The target is the mRNA interferase RelE/StbE from Hyphomicrobiales: MKTVTYTSAALADLAKHRNRAAKIMDKVERYAADGLGNVKQLTGSPAKRLRVGDFRVIFEETATTITVSRIAPRGGIYD

The starting binder is a nanobody, numbered sequentially along its chain: QVQLVESGGGLVQAGGSLKVSCAASGRTDSLLYMAWFRQAPGKEREFVSGISMSGRTHYADSVKGRFTISRDNTKNTVSLQMDSLKPEDTAVYYCAAATTLSSYYGRPGYYDYWGQGTQVTVSS

This is the structural model for those sequences.
């Protein structure tokens, strides 16, 4: 399992969506464990996007780590 | 920073039940994983149970089916319900917290914060 860290911005985003936060974090944890999930690399960026329902999880990934930087609903700055 | 304070330890007869609790204060929004460890005299500190902020749980084999961990993110508390207690469960129980999520949750060195511990004694 890759080590997962959330930036302060990502934690603040989760706080805005408390009713979805546990599901979002669980899907990030699944991706960190086995690489499964709806993931795409963002155009022109090392960042990737994981789809969790109507939310997008923006993260950067190394061989051993995942750093979540933002969590946004569909139709936000990442559409 | 973060402070962890355990409570609820005590003396209980074998076969009995006890609940220990851990209250976290300070910057608790980054505590992605919280766990209970225990240490008996002359032994190394060992993992008992842990829970992520998303609610995913882990248990040591020796306590599965007898212990239940729970977490209340609004009160920043983690509790361990210990049923069917055995003399072998006698130990100081420590609350621990980490700011990352990792498969290393069984290792004491993974954790950033520790409480001072609460004694649990199970008599026969």

The site spans the target's N-terminus, its first strand and nearby helices. The binder's CDR1 rests Leu32 against target Tyr6. From CDR2, Met53 and Ser54 lie against helical Met25, while Ser54 and Arg56 engage Glu29. In CDR3, Thr100 and Ser102 touch Thr3, and Leu101 pairs its backbone with Val4. However plausible, all structures and binding effects here are computed, not measured.

## Three loops at once

If Leu32Phe/Arg56Lys/Ser102Gln goes into the binder, is the predicted complex more or less stable? Far less stable.

No reliable pose emerges. Originally, Leu32 meets target Tyr6, Arg56 forms a salt bridge with Glu29, and Ser102 touches Thr3. Bulkier side chains may crowd the strand, or lysine may replace arginine poorly, but the effects cannot be separated.

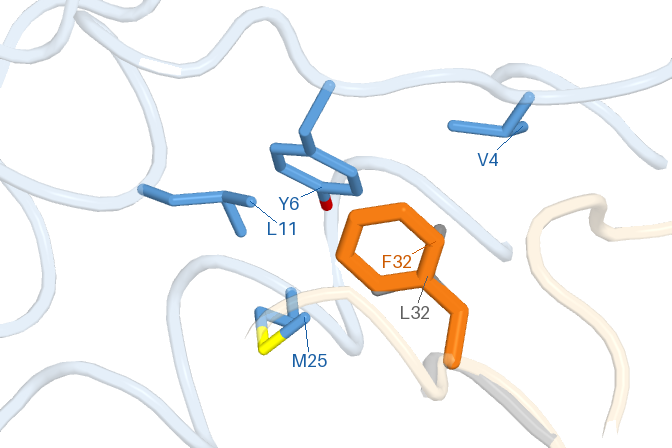
Leu32Phe overlaid on the earlier pose near target Tyr6, with the old side chain gray, the new one orange and target residues blue. In every panel, a dashed line is a polar contact in that particular model; only those that persist from model to model count as bonds in the text.

## Positions 53 and 58

True or false: Met53Arg/His58Asn is predicted to outperform the baseline, our best design so far. False, they roughly tie.

Like methionine, arginine lies against target Met25, probably using its long hydrocarbon stem, although its charge comes near target Arg18. Binder position 58 makes no steady contact either way. The baseline stays.

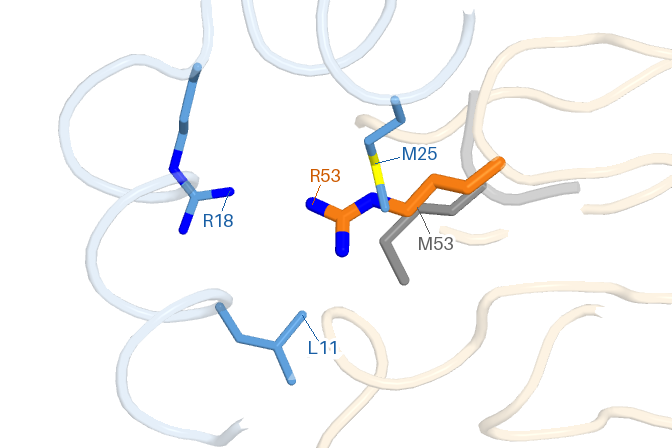
Met53Arg with target Leu11, Arg18 and Met25.

## Positions 54 and 56

Is Ser54Val/Arg56Gln predicted to bind better than the baseline, worse, or the same? Much worse.

Ser54 hydrogen-bonds to target Glu29, and Arg56 pairs with its charge. Valine has no hydroxyl and glutamine no charge, so weakening both links may explain why the variant finds no convincing pose.

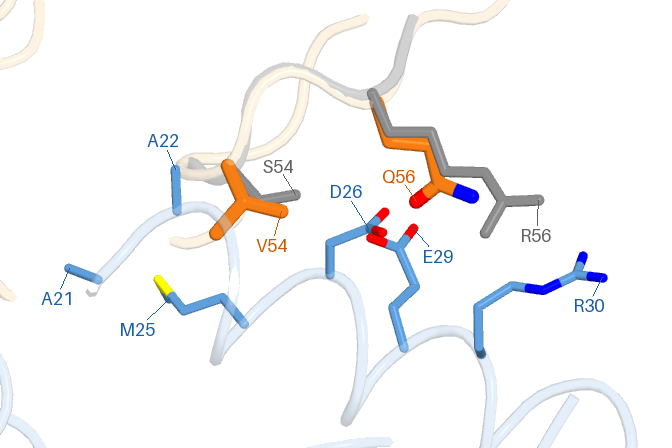
Ser54Val/Arg56Gln overlaid on the earlier pose near target Met25, Asp26, Glu29 and Arg30.

## Positions 32 and 103

Which direction does predicted binding move with Leu32His/Ser103Gly? Sharply downward.

The binder can no longer be placed with confidence. Leu32 offers target Tyr6 a nonpolar surface, which a polar histidine ring may not reproduce. Ser103 only grazes target Met1, making position 32 the likelier cause, though it is not tested alone.

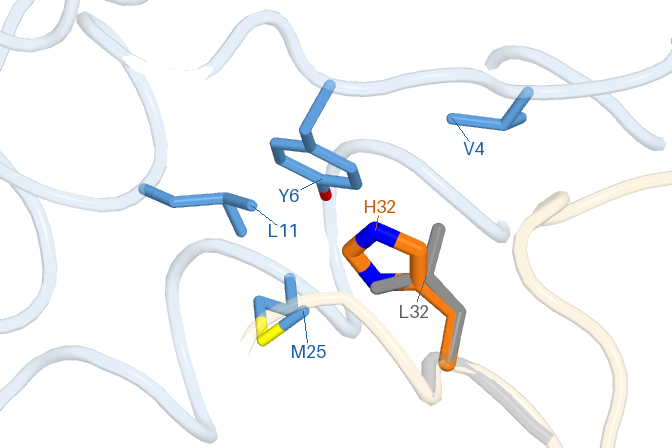
Leu32His overlaid on the earlier pose near target Val4, Tyr6, Leu11 and Met25.

## Neutral polar groups in CDR2

Would Ser54Asn/Arg56Thr make the modelled complex more or less stable? Far less stable.

Again there is no dependable pose. Both new residues can hydrogen-bond, but asparagine needs more room than serine beside the target helix, and threonine lacks the reach and charge that arginine brings to Glu29. Polarity alone seems insufficient.

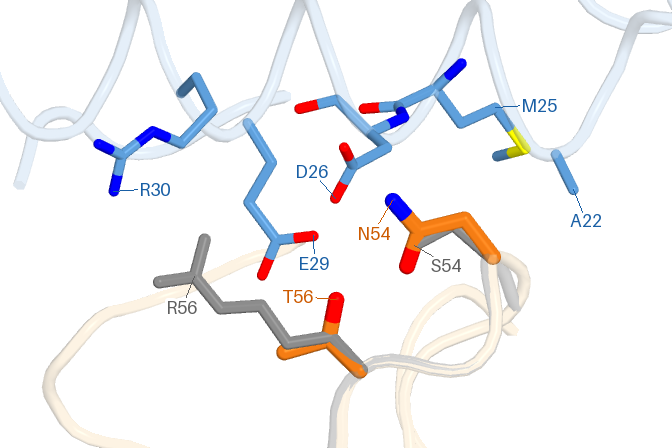
Ser54Asn/Arg56Thr overlaid on the earlier pose near target Asp26, Glu29 and Arg30.

## Positions 101 and 103

True or false: Leu101Ile/Ser103Gly should outperform the baseline in predicted binding. True, and it becomes the new baseline.

Isoleucine keeps leucine's contacts with target Met1 and Glu29 and the backbone hydrogen bond to Val4, and now also presses against Val4. Gly103, like serine, merely brushes Met1. Closer packing or a more accommodating loop could account for the gain.

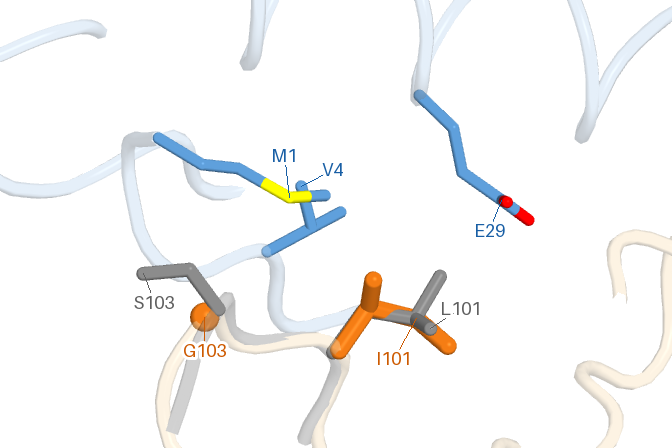
Leu101Ile/Ser103Gly with target Met1, Val4 and Glu29.

## A pair of leucines

Does Met53Leu/Ile101Leu come out better, worse, or the same in predicted binding? Much worse.

No trustworthy pose remains. The variant replaces the flexible methionine against target Met25 and removes the isoleucine that adds packing on Val4. Since the starting design docks with Leu101, that residue alone is unlikely to explain the result.

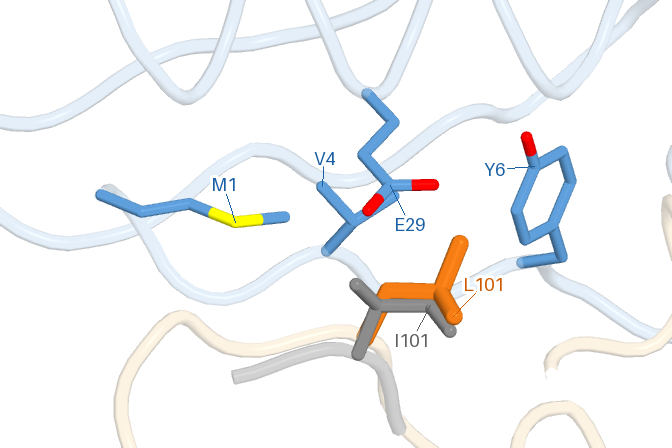
Ile101Leu with target Met1, Val4, Tyr6 and Glu29.

## Position 52

Which way does Ser52Arg move predicted binding? Downward.

Binder Ser52 scarcely reaches target Glu29, whereas arginine lies against it and forms a salt bridge. However, Arg56 loses its own bridge to Glu29. The two arginines appear to compete for one carboxylate.

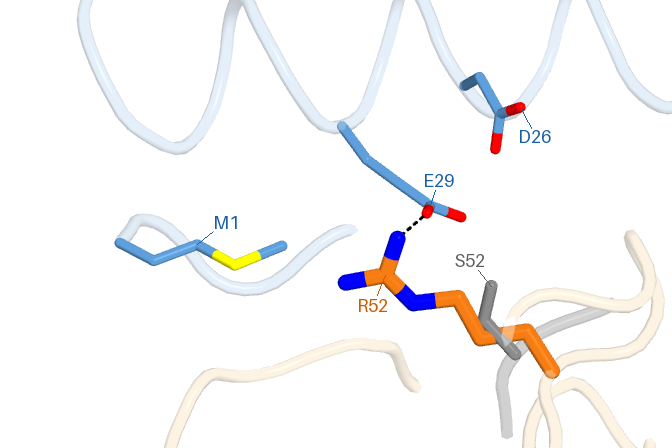
Ser52Arg with target Met1, Asp26 and Glu29.

## Positions 30 and 53

With Ser30Asn/Met53Leu in the binder, is the computed complex more or less stable? About equally stable, so the baseline stays.

Position 30 skims target Leu11 before and after, and Leu53 still meets Met25. Elsewhere, binder Ser54 loses its packing with Asp26, and Ile101 with Val4. A tie can mean two neutral substitutions or two that cancel.

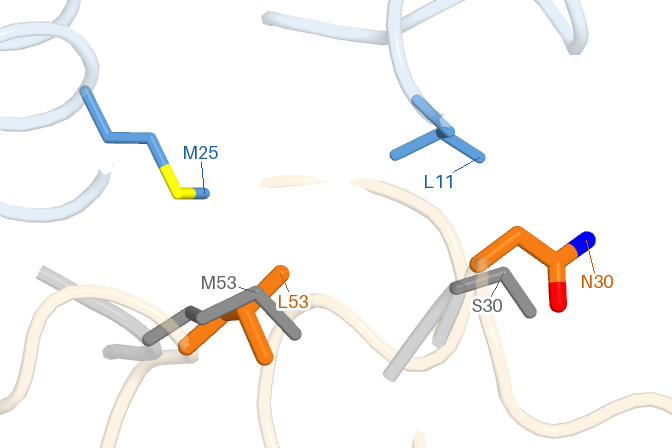
Ser30Asn/Met53Leu with target Leu11 and Met25.

## Positions 29 and 101

True or false: Asp29Leu/Ile101Val is expected to bind more tightly than the baseline. False, they are about level, and neither substitution is kept.

Binder Asp29 hardly touches target Leu11, while leucine settles against both Leu11 and Ala15. The smaller Val101 retains the backbone bond to Val4 but loses the packing there, and binder Ser102 gains contact with Thr3. Gains and losses may balance.

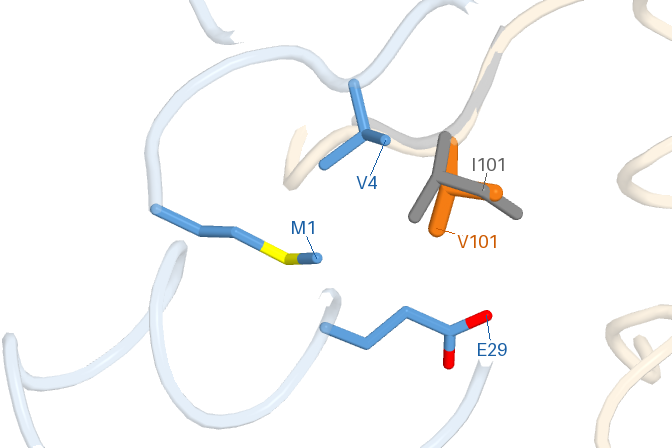
Ile101Val with target Met1, Val4 and Glu29.

## Position 53

Is Met53Leu by itself predicted to be better, worse, or the same? Worse.

Leucine still touches target Met25, and binder Ser102 even gains contact with Thr3, so the contacts do not explain the drop. Perhaps an unbranched chain, as in methionine or arginine, fits this helix surface more easily.

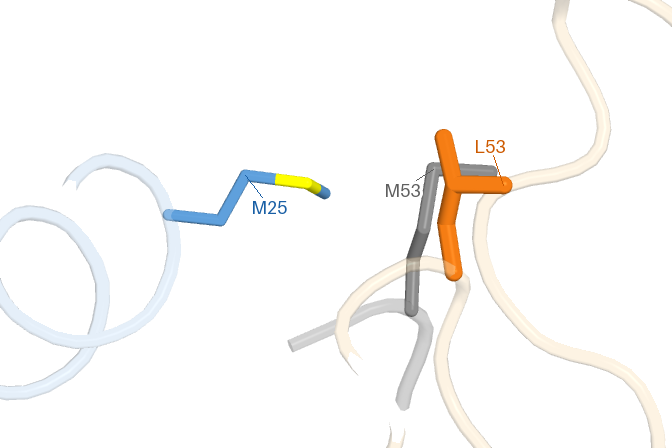
Met53Leu beside target Met25.

## Positions 30, 56 and 101

Where does predicted binding go with Ser30Ile/Arg56Tyr/Ile101Met? Steeply downward.

The variant has no reliable pose. In the baseline, Ser30 grazes target Leu11, Ile101 lies against Met1, Val4 and Glu29, and Arg56 bridges both Asp26 and Glu29. Uncharged tyrosine cannot make those salt bridges, a plausible cause, although the other substitutions may contribute.

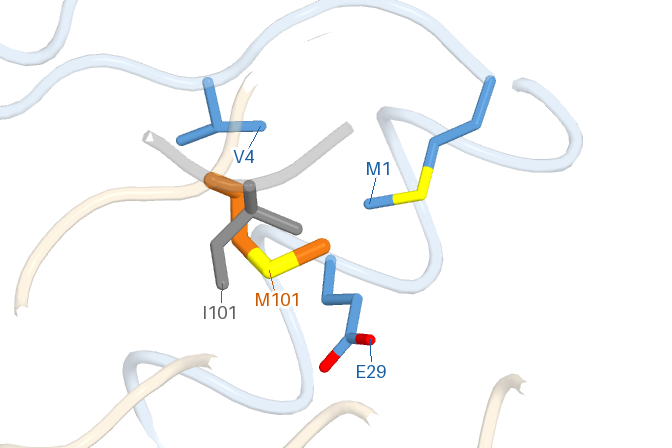
Ile101Met with target Met1, Val4 and Glu29.

## Position 106

Does Gly106Thr leave the modelled complex more or less stable? About equally stable.

Neither residue makes steady contact with the target. This part of CDR3 apparently tolerates a side chain without profiting from it, and the baseline keeps glycine.

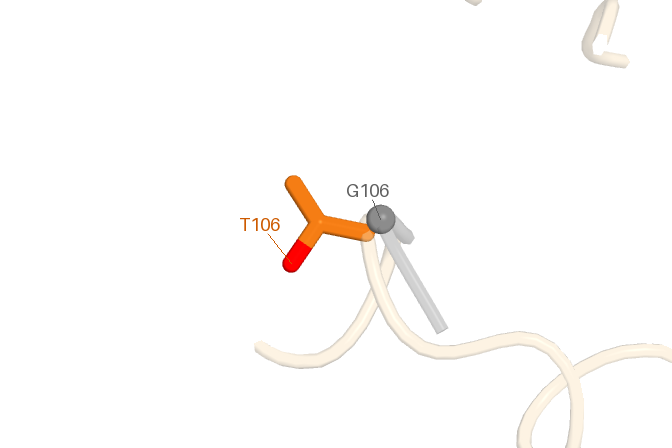
Gly106Thr, with no target residue close enough to draw.

## Position 30

True or false: Ser30Asn alone is predicted to beat the baseline. True, and it is carried forward.

Asparagine, like serine, only brushes target Leu11, so the contacts offer no explanation; an effect on the shape of CDR1 is possible. The earlier tie for Ser30Asn/Met53Leu now looks like a gain cancelling a loss.

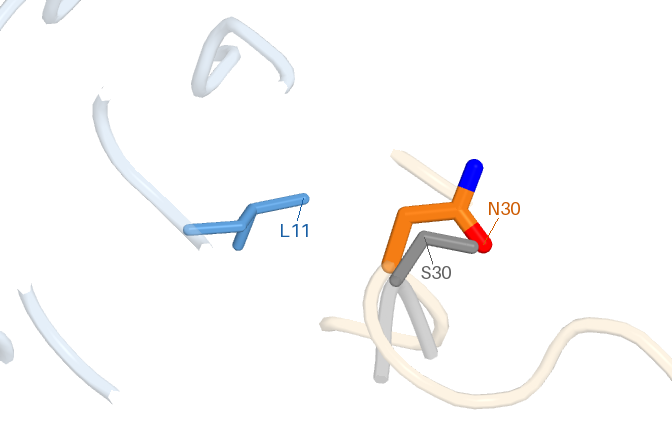
Ser30Asn beside target Leu11.

## Neighbors in CDR1

Compared with this baseline, is Asp29Leu/Asn30Ser predicted to be better, worse, or the same? Much worse.

Leu29 turns a glancing contact with target Leu11 into packing against Leu11 and Ala15, while position 30 stays marginal. Undoing the favorable asparagine probably costs something, and the added hydrophobic contact does not compensate.

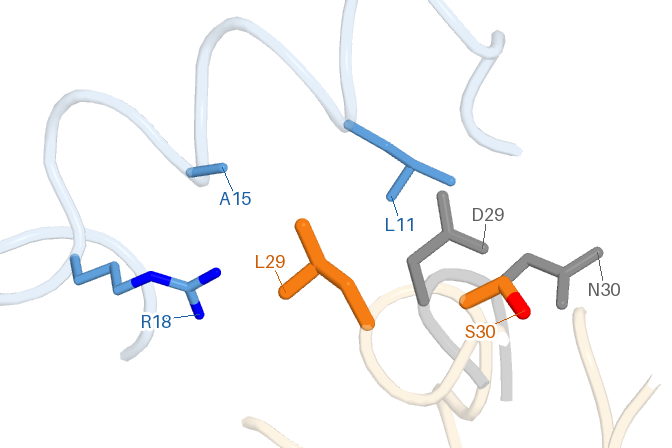
Asp29Leu/Asn30Ser with target Leu11, Ala15 and Arg18.

## Position 52 with Asn30 in place

Which direction does predicted binding take with Ser52Arg on this baseline? Sharply downward.

Here binder Ser52 hydrogen-bonds to target Glu29. Arginine replaces that bond with a salt bridge, but binder Ser54 loses its packing against Ala22, Met25 and Asp26. In both tests, the large side chain seems to disturb a neighbor's hold on the helix.

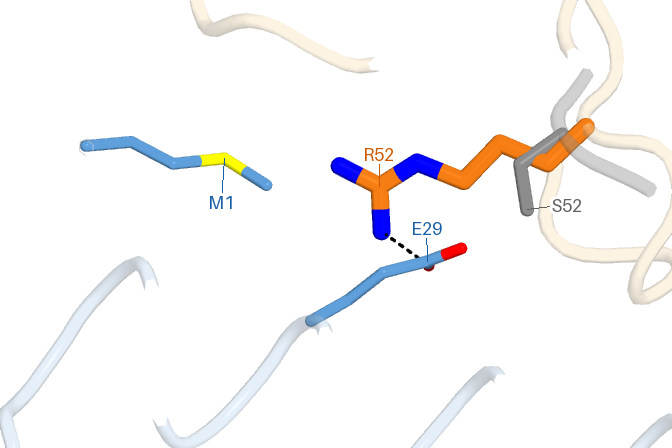
Ser52Arg with target Met1 and Glu29.

## Position 29

If only Asp29Leu goes in, is the predicted complex more or less stable? Less stable.

Leucine packs against target Leu11, which aspartate hardly reaches, so the contacts do not account for the loss. Aspartate may support the loop's conformation. The drop is smaller than with Asp29Leu/Asn30Ser, consistent with a benefit from Asn30.

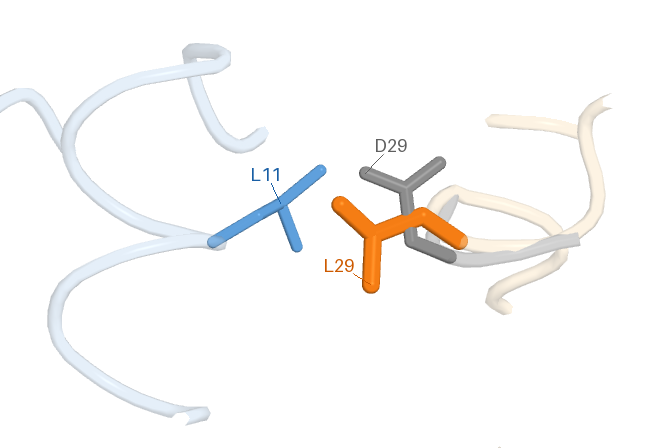
Asp29Leu beside target Leu11.

## Along CDR3

True or false: Ile101Phe/Tyr104Arg/Asp112Asn is expected to outperform the baseline in binding. True, and all three substitutions are kept.

Phenylalanine preserves the contacts with target Met1 and Glu29 and the backbone bond to Val4, though it gives up isoleucine's packing on Val4. Binder positions 104 and 112 make no steady contact before or after. The ring may cover the surface better, or the more positive charge may suit the acidic patch, but no substitution is isolated.

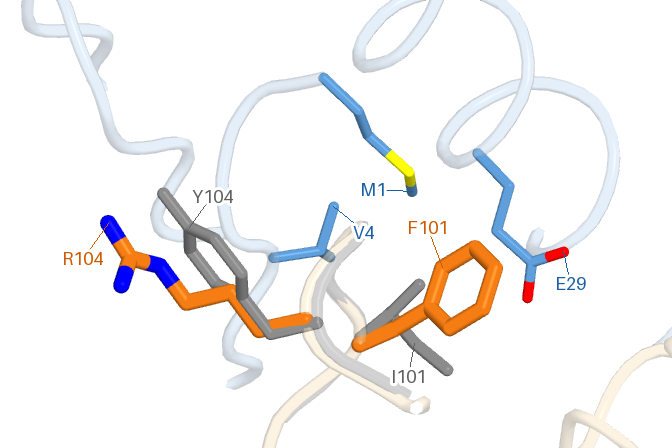
Ile101Phe and Tyr104Arg with target Met1, Val4 and Glu29.

## What this target wants

That last variant is the best overall, predicted to bind far better than the start and with a confidently modelled interface. It carries Ser30Asn/Leu101Phe/Ser103Gly/Tyr104Arg/Asp112Asn: QVQLVESGGGLVQAGGSLKVSCAASGRTDNLLYMAWFRQAPGKEREFVSGISMSGRTHYADSVKGRFTISRDNTKNTVSLQMDSLKPEDTAVYYCAAATTFSGRYGRPGYYNYWGQGTQVTVSS

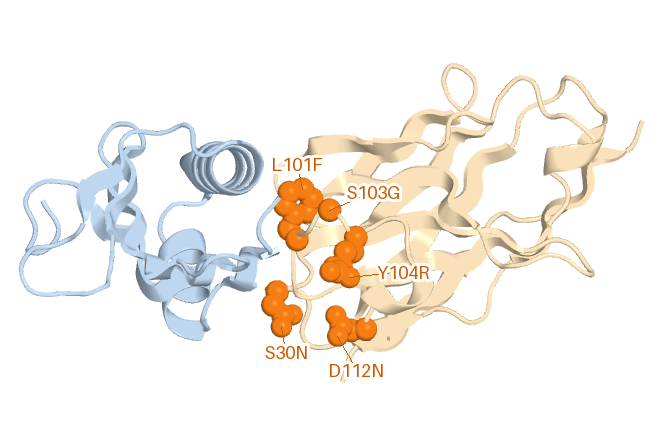
The final complex, target pale blue and binder pale orange, with side chains that differ from the start as orange spheres.

The predictions favor a CDR2 organized around target Glu29. Small Ser52 and Ser54 hydrogen-bond to it, while Arg56 forms salt bridges with both Glu29 and Asp26. Every variant replacing Arg56 loses its pose, though each carries other substitutions too. Against target Met25, a long, flexible side chain such as Met53 is preferred.

Along the target's strand, the predictions favor a hydrophobic residue at binder position 101, phenylalanine in the best design, lying against Met1 and Glu29 with its backbone bonded to Val4. Small Thr100 and Ser102 flank it at Thr3. In CDR1, they favor keeping Leu32 against Tyr6, with polar Asp29 and Asn30 at the rim.

They argue against arginine at binder position 52, leucine at 53 or 29, and probably rings at 32. On this target, an added salt bridge or hydrophobic contact does not by itself mean better predicted binding.